The target is a DUF4440 domain-containing protein from Actinomycetes, and its partner here is a helical minibinder of 64 residues.

Target sequence: MTDLIFAEVVRHHEDLARWLGSEAEPGLLDTFRAMHRPEFSLVAIDGVRIDLPALAGALAGARNAVPGLKIGIEEFELLVRTDQVVVCRFLERHSVGSLRRVTAVLVPDPTARYGVRWLSVHETPVL

The site combines a helical stretch around A58 and G61, a loop running from N64 to L69, and the strands and turn around H94 and V96. Hydrophobic side chains such as L20 and L69 lie near the charged D46, E92, R100 and E123. The binder meets this surface mainly through its first and third helices.

Starting binder sequence: RREFRERYGAIRFVAKRFFGDSKNPKARELFRYAEELLKKIKDSDDEDFEKFVERFRKMASELQ

Predicted starting complex, target first:
Amino acid sequence: MTDLIFAEVVRHHEDLARWLGSEAEPGLLDTFRAMHRPEFSLVAIDGVRIDLPALAGALAGARNAVPGLKIGIEEFELLVRTDQVVVCRFLERHSVGSLRRVTAVLVPDPTARYGVRWLSVHETPVL
Amino acid sequence: RREFRERYGAIRFVAKRFFGDSKNPKARELFRYAEELLKKIKDSDDEDFEKFVERFRKMASELQ
Repeated sequence: MTDLIFAEVVRHHEDLARWLGSEAEPGLLDTFRAMHRPEFSLVAIDGVRIDLPALAGALAGARNAVPGLKIGIEEFELLVRTDQVVVCRFLERHSVGSLRRVTAVLVPDPTARYGVRWLSVHETPVL
Repeated sequence: RREFRERYGAIRFVAKRFFGDSKNPKARELFRYAEELLKKIKDSDDEDFEKFVERFRKMASELQ
């Protein structure tokens, strides 16, 4: 189970980096969006809350906005796992130099590629 | 017009997410460039958005 959660976290960010960092196939964004619950929200490094429609809209206009972008996942921790919720924490390292400490909430969903979908992300900058 | 506004919002979103807190001088310059695009676009509808987006991409790729 932990390996599947880590696999989803890695794959999710690989898909994001491929979208932002290359002329990726347009369907990738649809696949990326589908990995989130409709009620998904993200709290960005400046405290702004972003819902899924707003995130998807922003990403739609950002295809290949950062050519060559890579995103690495480090220091993965599984904090909570129940039949209803998964909470994890990790470092998100960007090839352009920025670094985030992330707490993520995912929910079990057997129809998802690794059995979970994204419910919430809270990012803080690492100084 | 709608496509332009959406792409503008997308560039600002990316700039904020990846460069908004950077201590790297080149990344800070890129973030300020994205914000400067905002002002130029608001001041003129004659702006060639694609040229500015391409410059943004070039600057971002040089950070890697």

All structures described are predictions, and every effect on binding is inferred from them rather than measured. Each design is compared with the template, the best sequence so far, and substitutions always refer to the binder.

The first design combines R17Q and Q64I. In the template, R17 forms salt bridges with target E92 and E123 and a backbone hydrogen bond with R100, while the terminal Q64 hydrogen-bonds to target S95 and the backbone of P67 and L69. The design ranks far lower, and no reliable binding mode emerges. Losing polar interactions at two separate places is a plausible cause, though their shares cannot be separated.

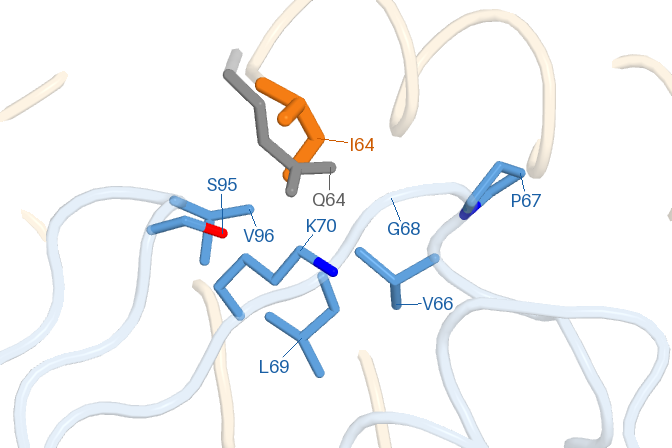
Q64I beside target P67, L69 and S95, with the old side chain in gray, the new one in orange and target residues in blue. Only one of the repeated predictions is pictured each time, with dashes for its possible hydrogen bonds; the description keeps to bonds found in a majority of the models.

R17L is paired with D21E, which lengthens an aspartate that rests on target I45 and forms a salt bridge with R100. The pair is computed to be unfavorable. L17 keeps the backbone hydrogen bond but has no charge to offer target E92 and E123, and E21 lies against I45 and P125 without the bridge to R100. The lost charge pairing probably outweighs the added packing.

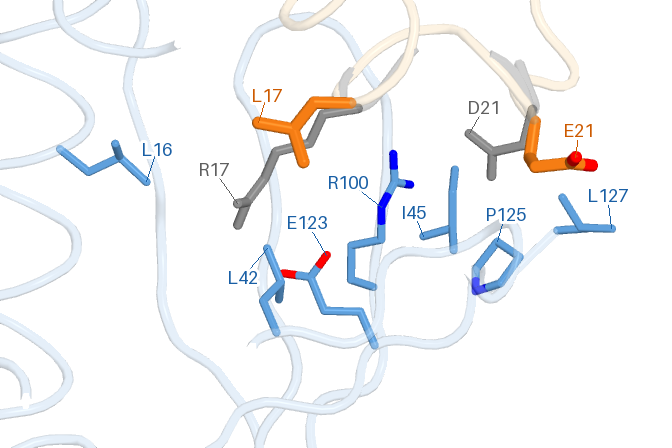
R17L and D21E near target I45, R100, E123 and P125.

R17Q returns alongside Q64H, again replacing the partners of the target's two glutamates and of its P67 loop. This design ranks lower. H64 retains hydrogen bonds to target P67 and S95, which isoleucine's side chain could not supply, and this may explain why the penalty is milder than with Q64I. Q17 keeps only its backbone bond, leaving the salt bridges unreplaced.

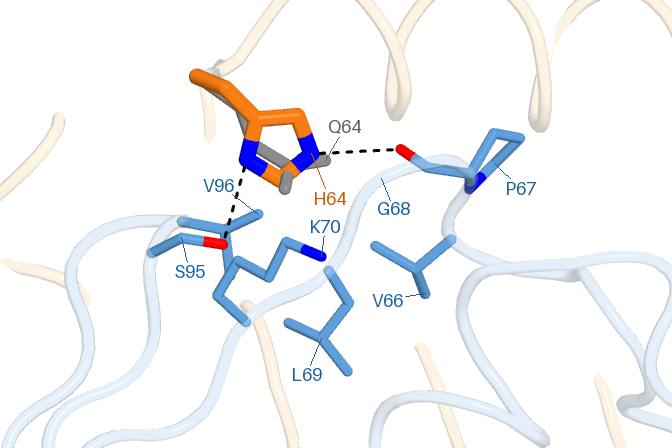
Q64H among target P67, G68 and S95.

A10S adds a hydroxyl to a small residue in the first helix that sits against target A58, G61 and A62. The substitution is computed to be favorable, and the design becomes the template. S10 preserves that packing and adds hydrogen bonds to the backbone of target G57, A58 and G61. Glycine and alanine leave the main chain accessible, so serine can apparently reach polar partners while still fitting a close approach between helices.

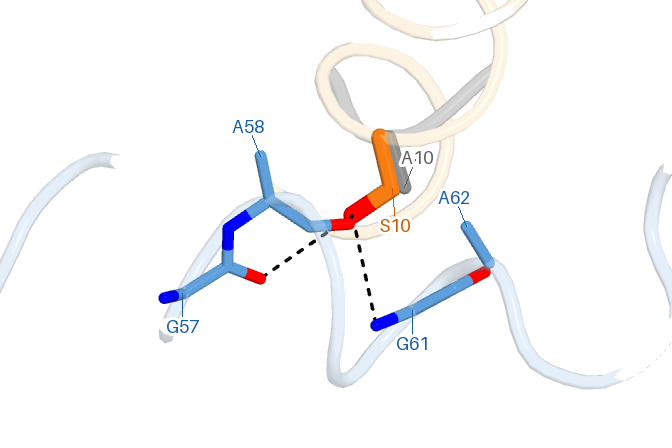
A10S against target G57, A58, G61 and A62.

K16W and R57V replace two basic residues. K16 pairs with target D46, while R57 pairs with E23, hydrogen-bonds to the target's N64 backbone and lies along A65 and P67. The result ranks far lower, with the binder's placement left uncertain. Neither new side chain can form a salt bridge, and valine lacks arginine's reach, so either substitution could be responsible.

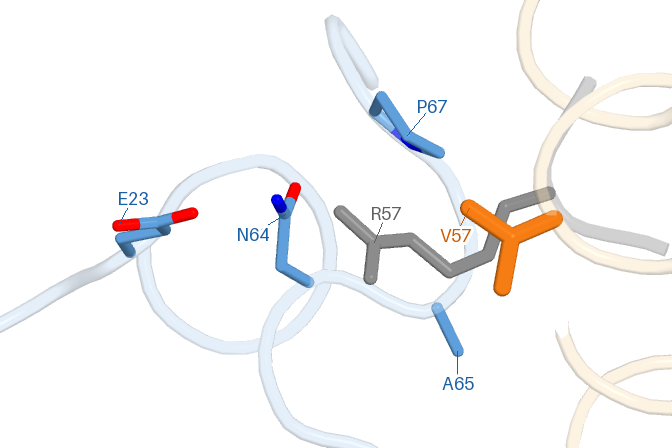
R57V near target E23, N64, A65 and P67.

F18H alters a residue whose ring nestles among target L20, L69, H94 and V96, and whose backbone hydrogen-bonds to S98. On its own, this substitution is computed to be strongly unfavorable, and the complex cannot be modelled with confidence. Histidine is aromatic too, but smaller and much more polar. The largely hydrophobic pocket seems to need a nonpolar ring.

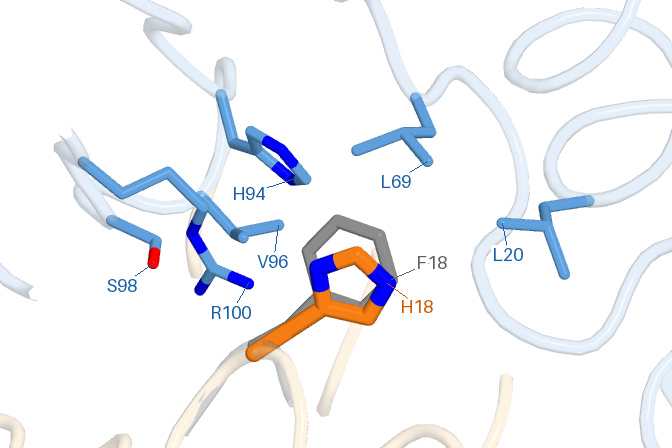
F18H amid target L20, L69, H94 and V96.

Combining R17Y with F18H changes both the arginine that bridges target E92 and E123 and the pocket residue beside it. The design ranks far lower and again has no dependable pose. Because F18H alone is enough to do this, little is learned about tyrosine except that it does not compensate.

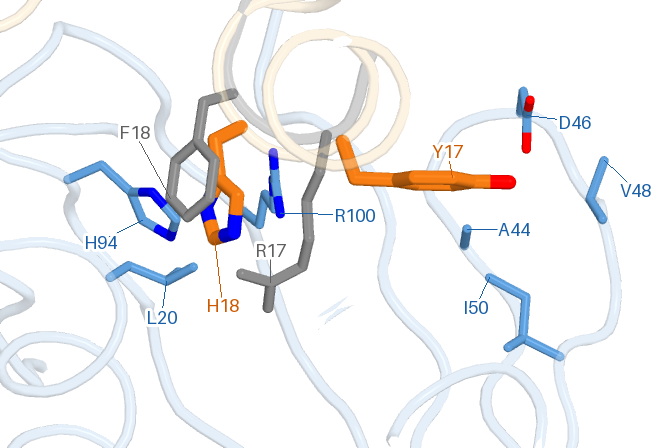
F18H and R17Y with target L20, D46, H94 and R100.

In the next design, F19W enlarges a ring that leans on target V96, and Q64V replaces the amide bonded to target P67, L69 and S95. Together they are computed to be strongly unfavorable, yielding no trustworthy arrangement of the chains. As with Q64I, a branched hydrocarbon cannot make side-chain hydrogen bonds to the loops, although the bulk of tryptophan may also contribute.

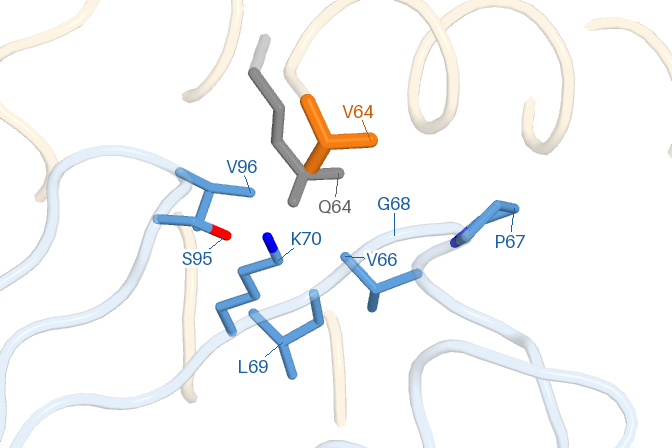
Q64V beside target P67, L69, S95 and V96.

Y8K changes a residue with no persistent target contact, and S61A removes a hydroxyl from one that touches target P67. The design ranks higher, and both substitutions pass into the template. K8 remains out of contact and A61 still meets the proline, while binder Q64 loses its contacts with target L69 and V96. The contacts do not explain the gain. Alanine favors helices and suits a nonpolar neighbor, but the effect could equally come from K8.

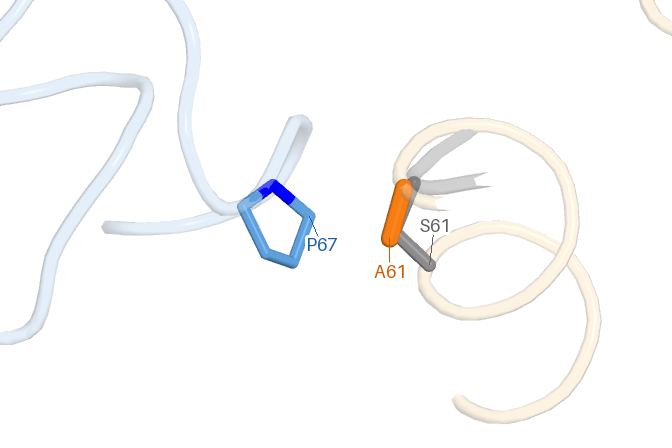
S61A next to target P67.

F18H is now joined by K23F, at a loop lysine that touches the target's terminal L127 and hydrogen-bonds to its backbone. This combination ranks far lower, with no convincing bound structure. Histidine in the pocket formed by target L20 and L69 is probably sufficient explanation, and any effect of F23 is masked.

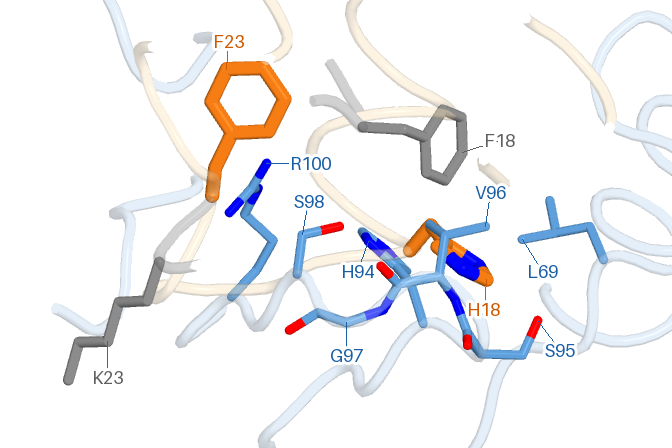
F18H and K23F, laid onto the earlier design's pose, near target L69, H94, V96 and S98.

L63I exchanges the leucine resting on target V96 for its isomer. The computed effect is neutral, so leucine stays. I63 touches the same valine, while binder Q64 regains target L69 and V96 and binder F13 loses L55. This contact appears to accept either hydrophobic shape.

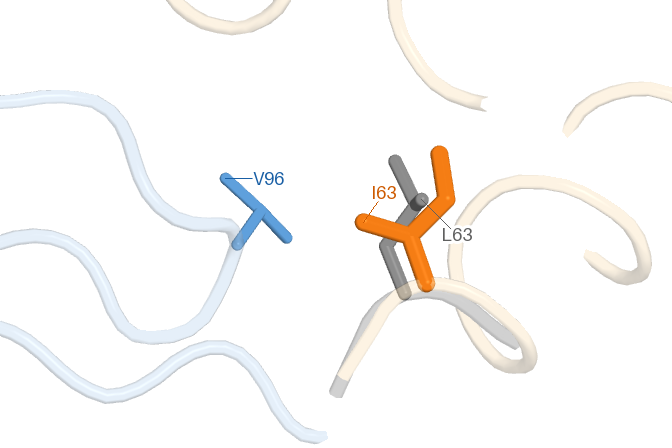
L63I against target V96.

K23P replaces the lysine touching target L127, and Q64N shortens the amide that now bonds to target S95 and the P67 backbone. The pair is computed to be favorable and is carried forward. Binder N64 keeps both hydrogen bonds and adds packing on target G68, whereas P23 only grazes G97. A shorter amide may fit the loop more snugly, and proline may stiffen the binder's own loop, but neither is tested alone.

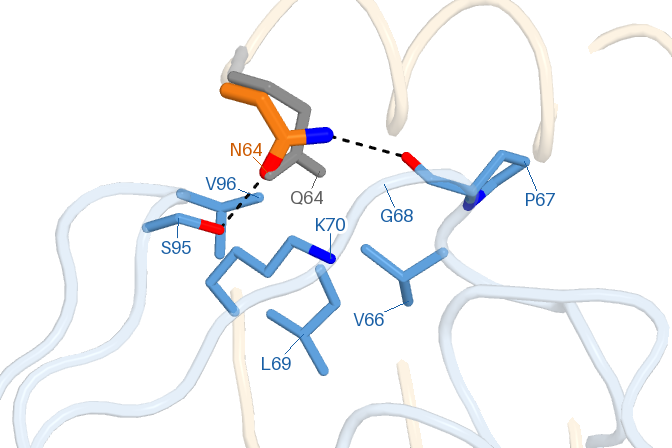
Q64N among target P67, G68 and S95.

F13L shrinks the ring lying on target A58, and S22K lengthens a loop residue that brushes target V96, G97 and S98. The design ranks far lower. L13 still touches A58 and K22 finds no lasting partner, while binder S10 loses its bond to target G57 and F19 loses V66. The first helix may be seated less well, though these modest changes do not fully account for so large a drop.

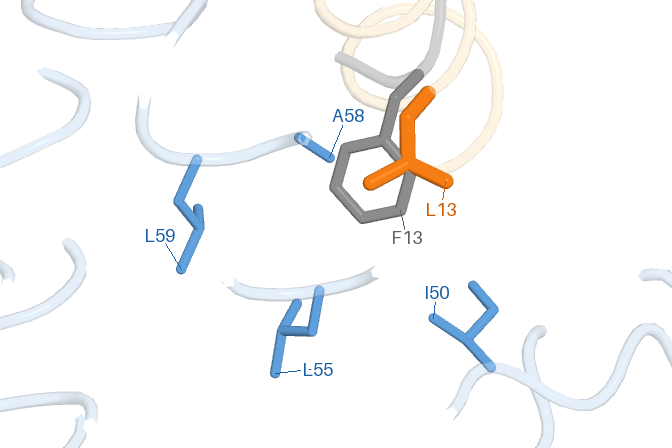
F13L near target I50, L55, A58 and L59.

N24I and S44D affect two loop residues with no regular contact with the target. The ranking is essentially unchanged, and neither is adopted. I24 makes only glancing contact with target V96 and G97, and D44 makes none, consistent with both lying outside the main interface.

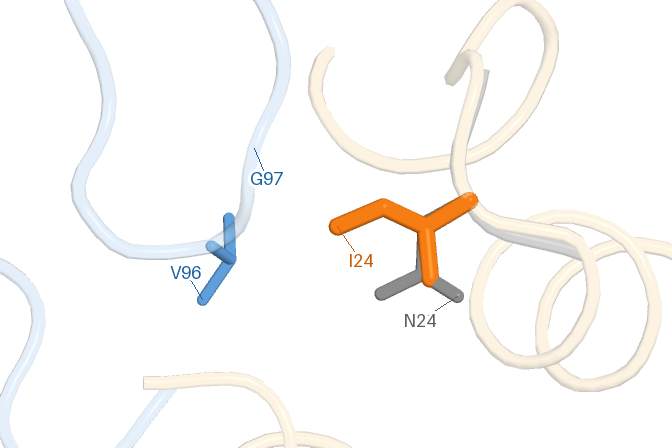
N24I near target V96 and G97.

F18W puts a larger ring in place of the phenylalanine held by target L20, L69, H94 and V96. It is computed to be unfavorable. W18 reaches all four residues, but the backbone bond to target S98 disappears, binder S10 loses contacts with G57 and A58, and binder R17 comes close to the like-charged target R100. The pocket seems to admit the extra bulk only by disturbing the helix around it.

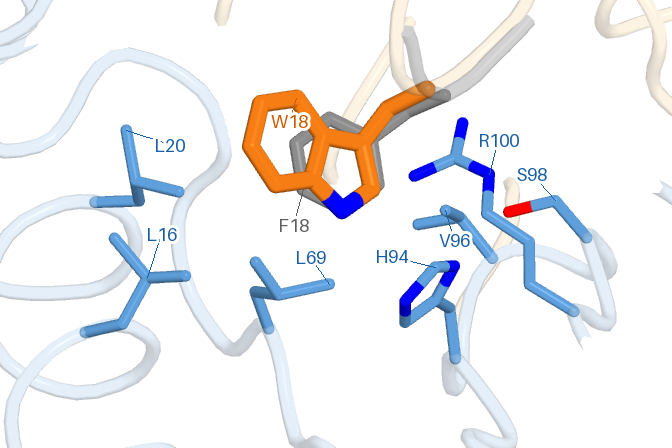
W18 from the F18W substitution among target L20, L69, H94 and V96.

F19I replaces a ring spanning target V66 and V96, and A61Y enlarges the residue against target P67. This design ranks lower. Y61 still meets the proline, but I19 reaches only V96, and binder S10 loses its bonds to target G57 and G61. Reduced coverage of the valines, or displacement by the tyrosine, could be the reason.

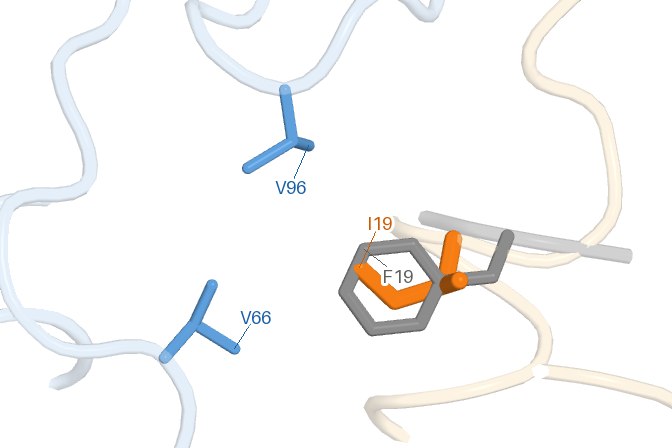
F19I beside target V66 and V96.

F18Q and A61L change the occupant of the target's hydrophobic pocket and the alanine touching its P67. They are computed to be strongly unfavorable. L61 keeps the proline contact. Q18 hydrogen-bonds to target H94 and touches L69 but loses L20 and V96, and binder R17 loses its bridge to E92. In line with F18H, a polar group appears to be a poor exchange for nonpolar packing here, though L61 may share the blame.

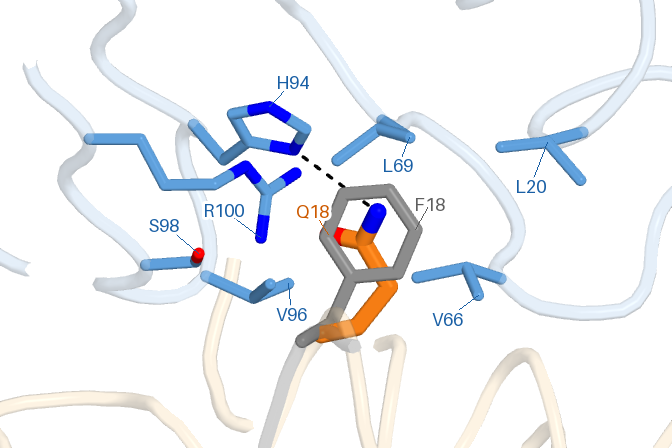
F18Q among target L20, L69, H94 and V96.

K16R and R57K preserve positive charge at the residue paired with target D46 and at the one that bonds to the target's N64 backbone and lies on A65 and P67. The design ranks about level with the template, which is retained. R16 scarcely reaches D46, and K57 packs along target N64, A65 and P67 without the hydrogen bond. Set against K16W with R57V, this suggests that long, basic side chains matter more here than their exact bonds.

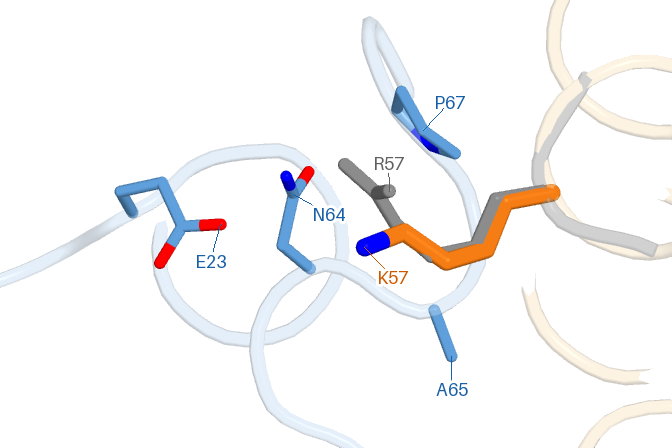
R57K near target E23, N64, A65 and P67.

The best design carries Y8K, A10S, K23P, S61A and Q64N. It ranks far higher than the starting binder, and its interface is predicted with confidence.

Final binder sequence: RREFRERKGSIRFVAKRFFGDSPNPKARELFRYAEELLKKIKDSDDEDFEKFVERFRKMAAELN

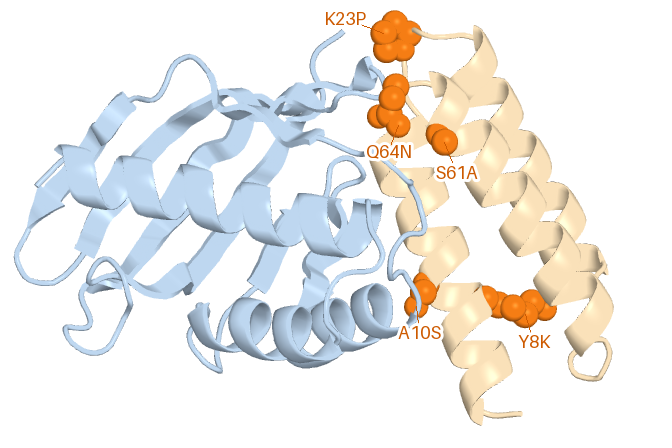
The final complex, with the target in pale blue, the binder in pale orange and side chains that differ from the start as orange spheres.

The predictions favor a binder anchored by phenylalanine at position 18, among target L20, L69, H94 and V96, where histidine and tryptophan each do worse. They also favor serine at 10, which bonds to the exposed backbone around target A58. These two preferences rest on single substitutions.

Evidence from paired substitutions favors arginine at 17 for target E92 and E123, aspartate at 21 for R100, long basic residues at 16 and 57, and phenylalanines at 13 and 19. The third helix is best modelled with a small residue at 61 against target P67, leucine or isoleucine at 63 against V96, and a terminal amide, preferably asparagine, for S95 and the P67 backbone. The changes to avoid, on these predictions, are polar or oversized residues at 18, loss of the charged side chains around it, and branched hydrocarbons at 64.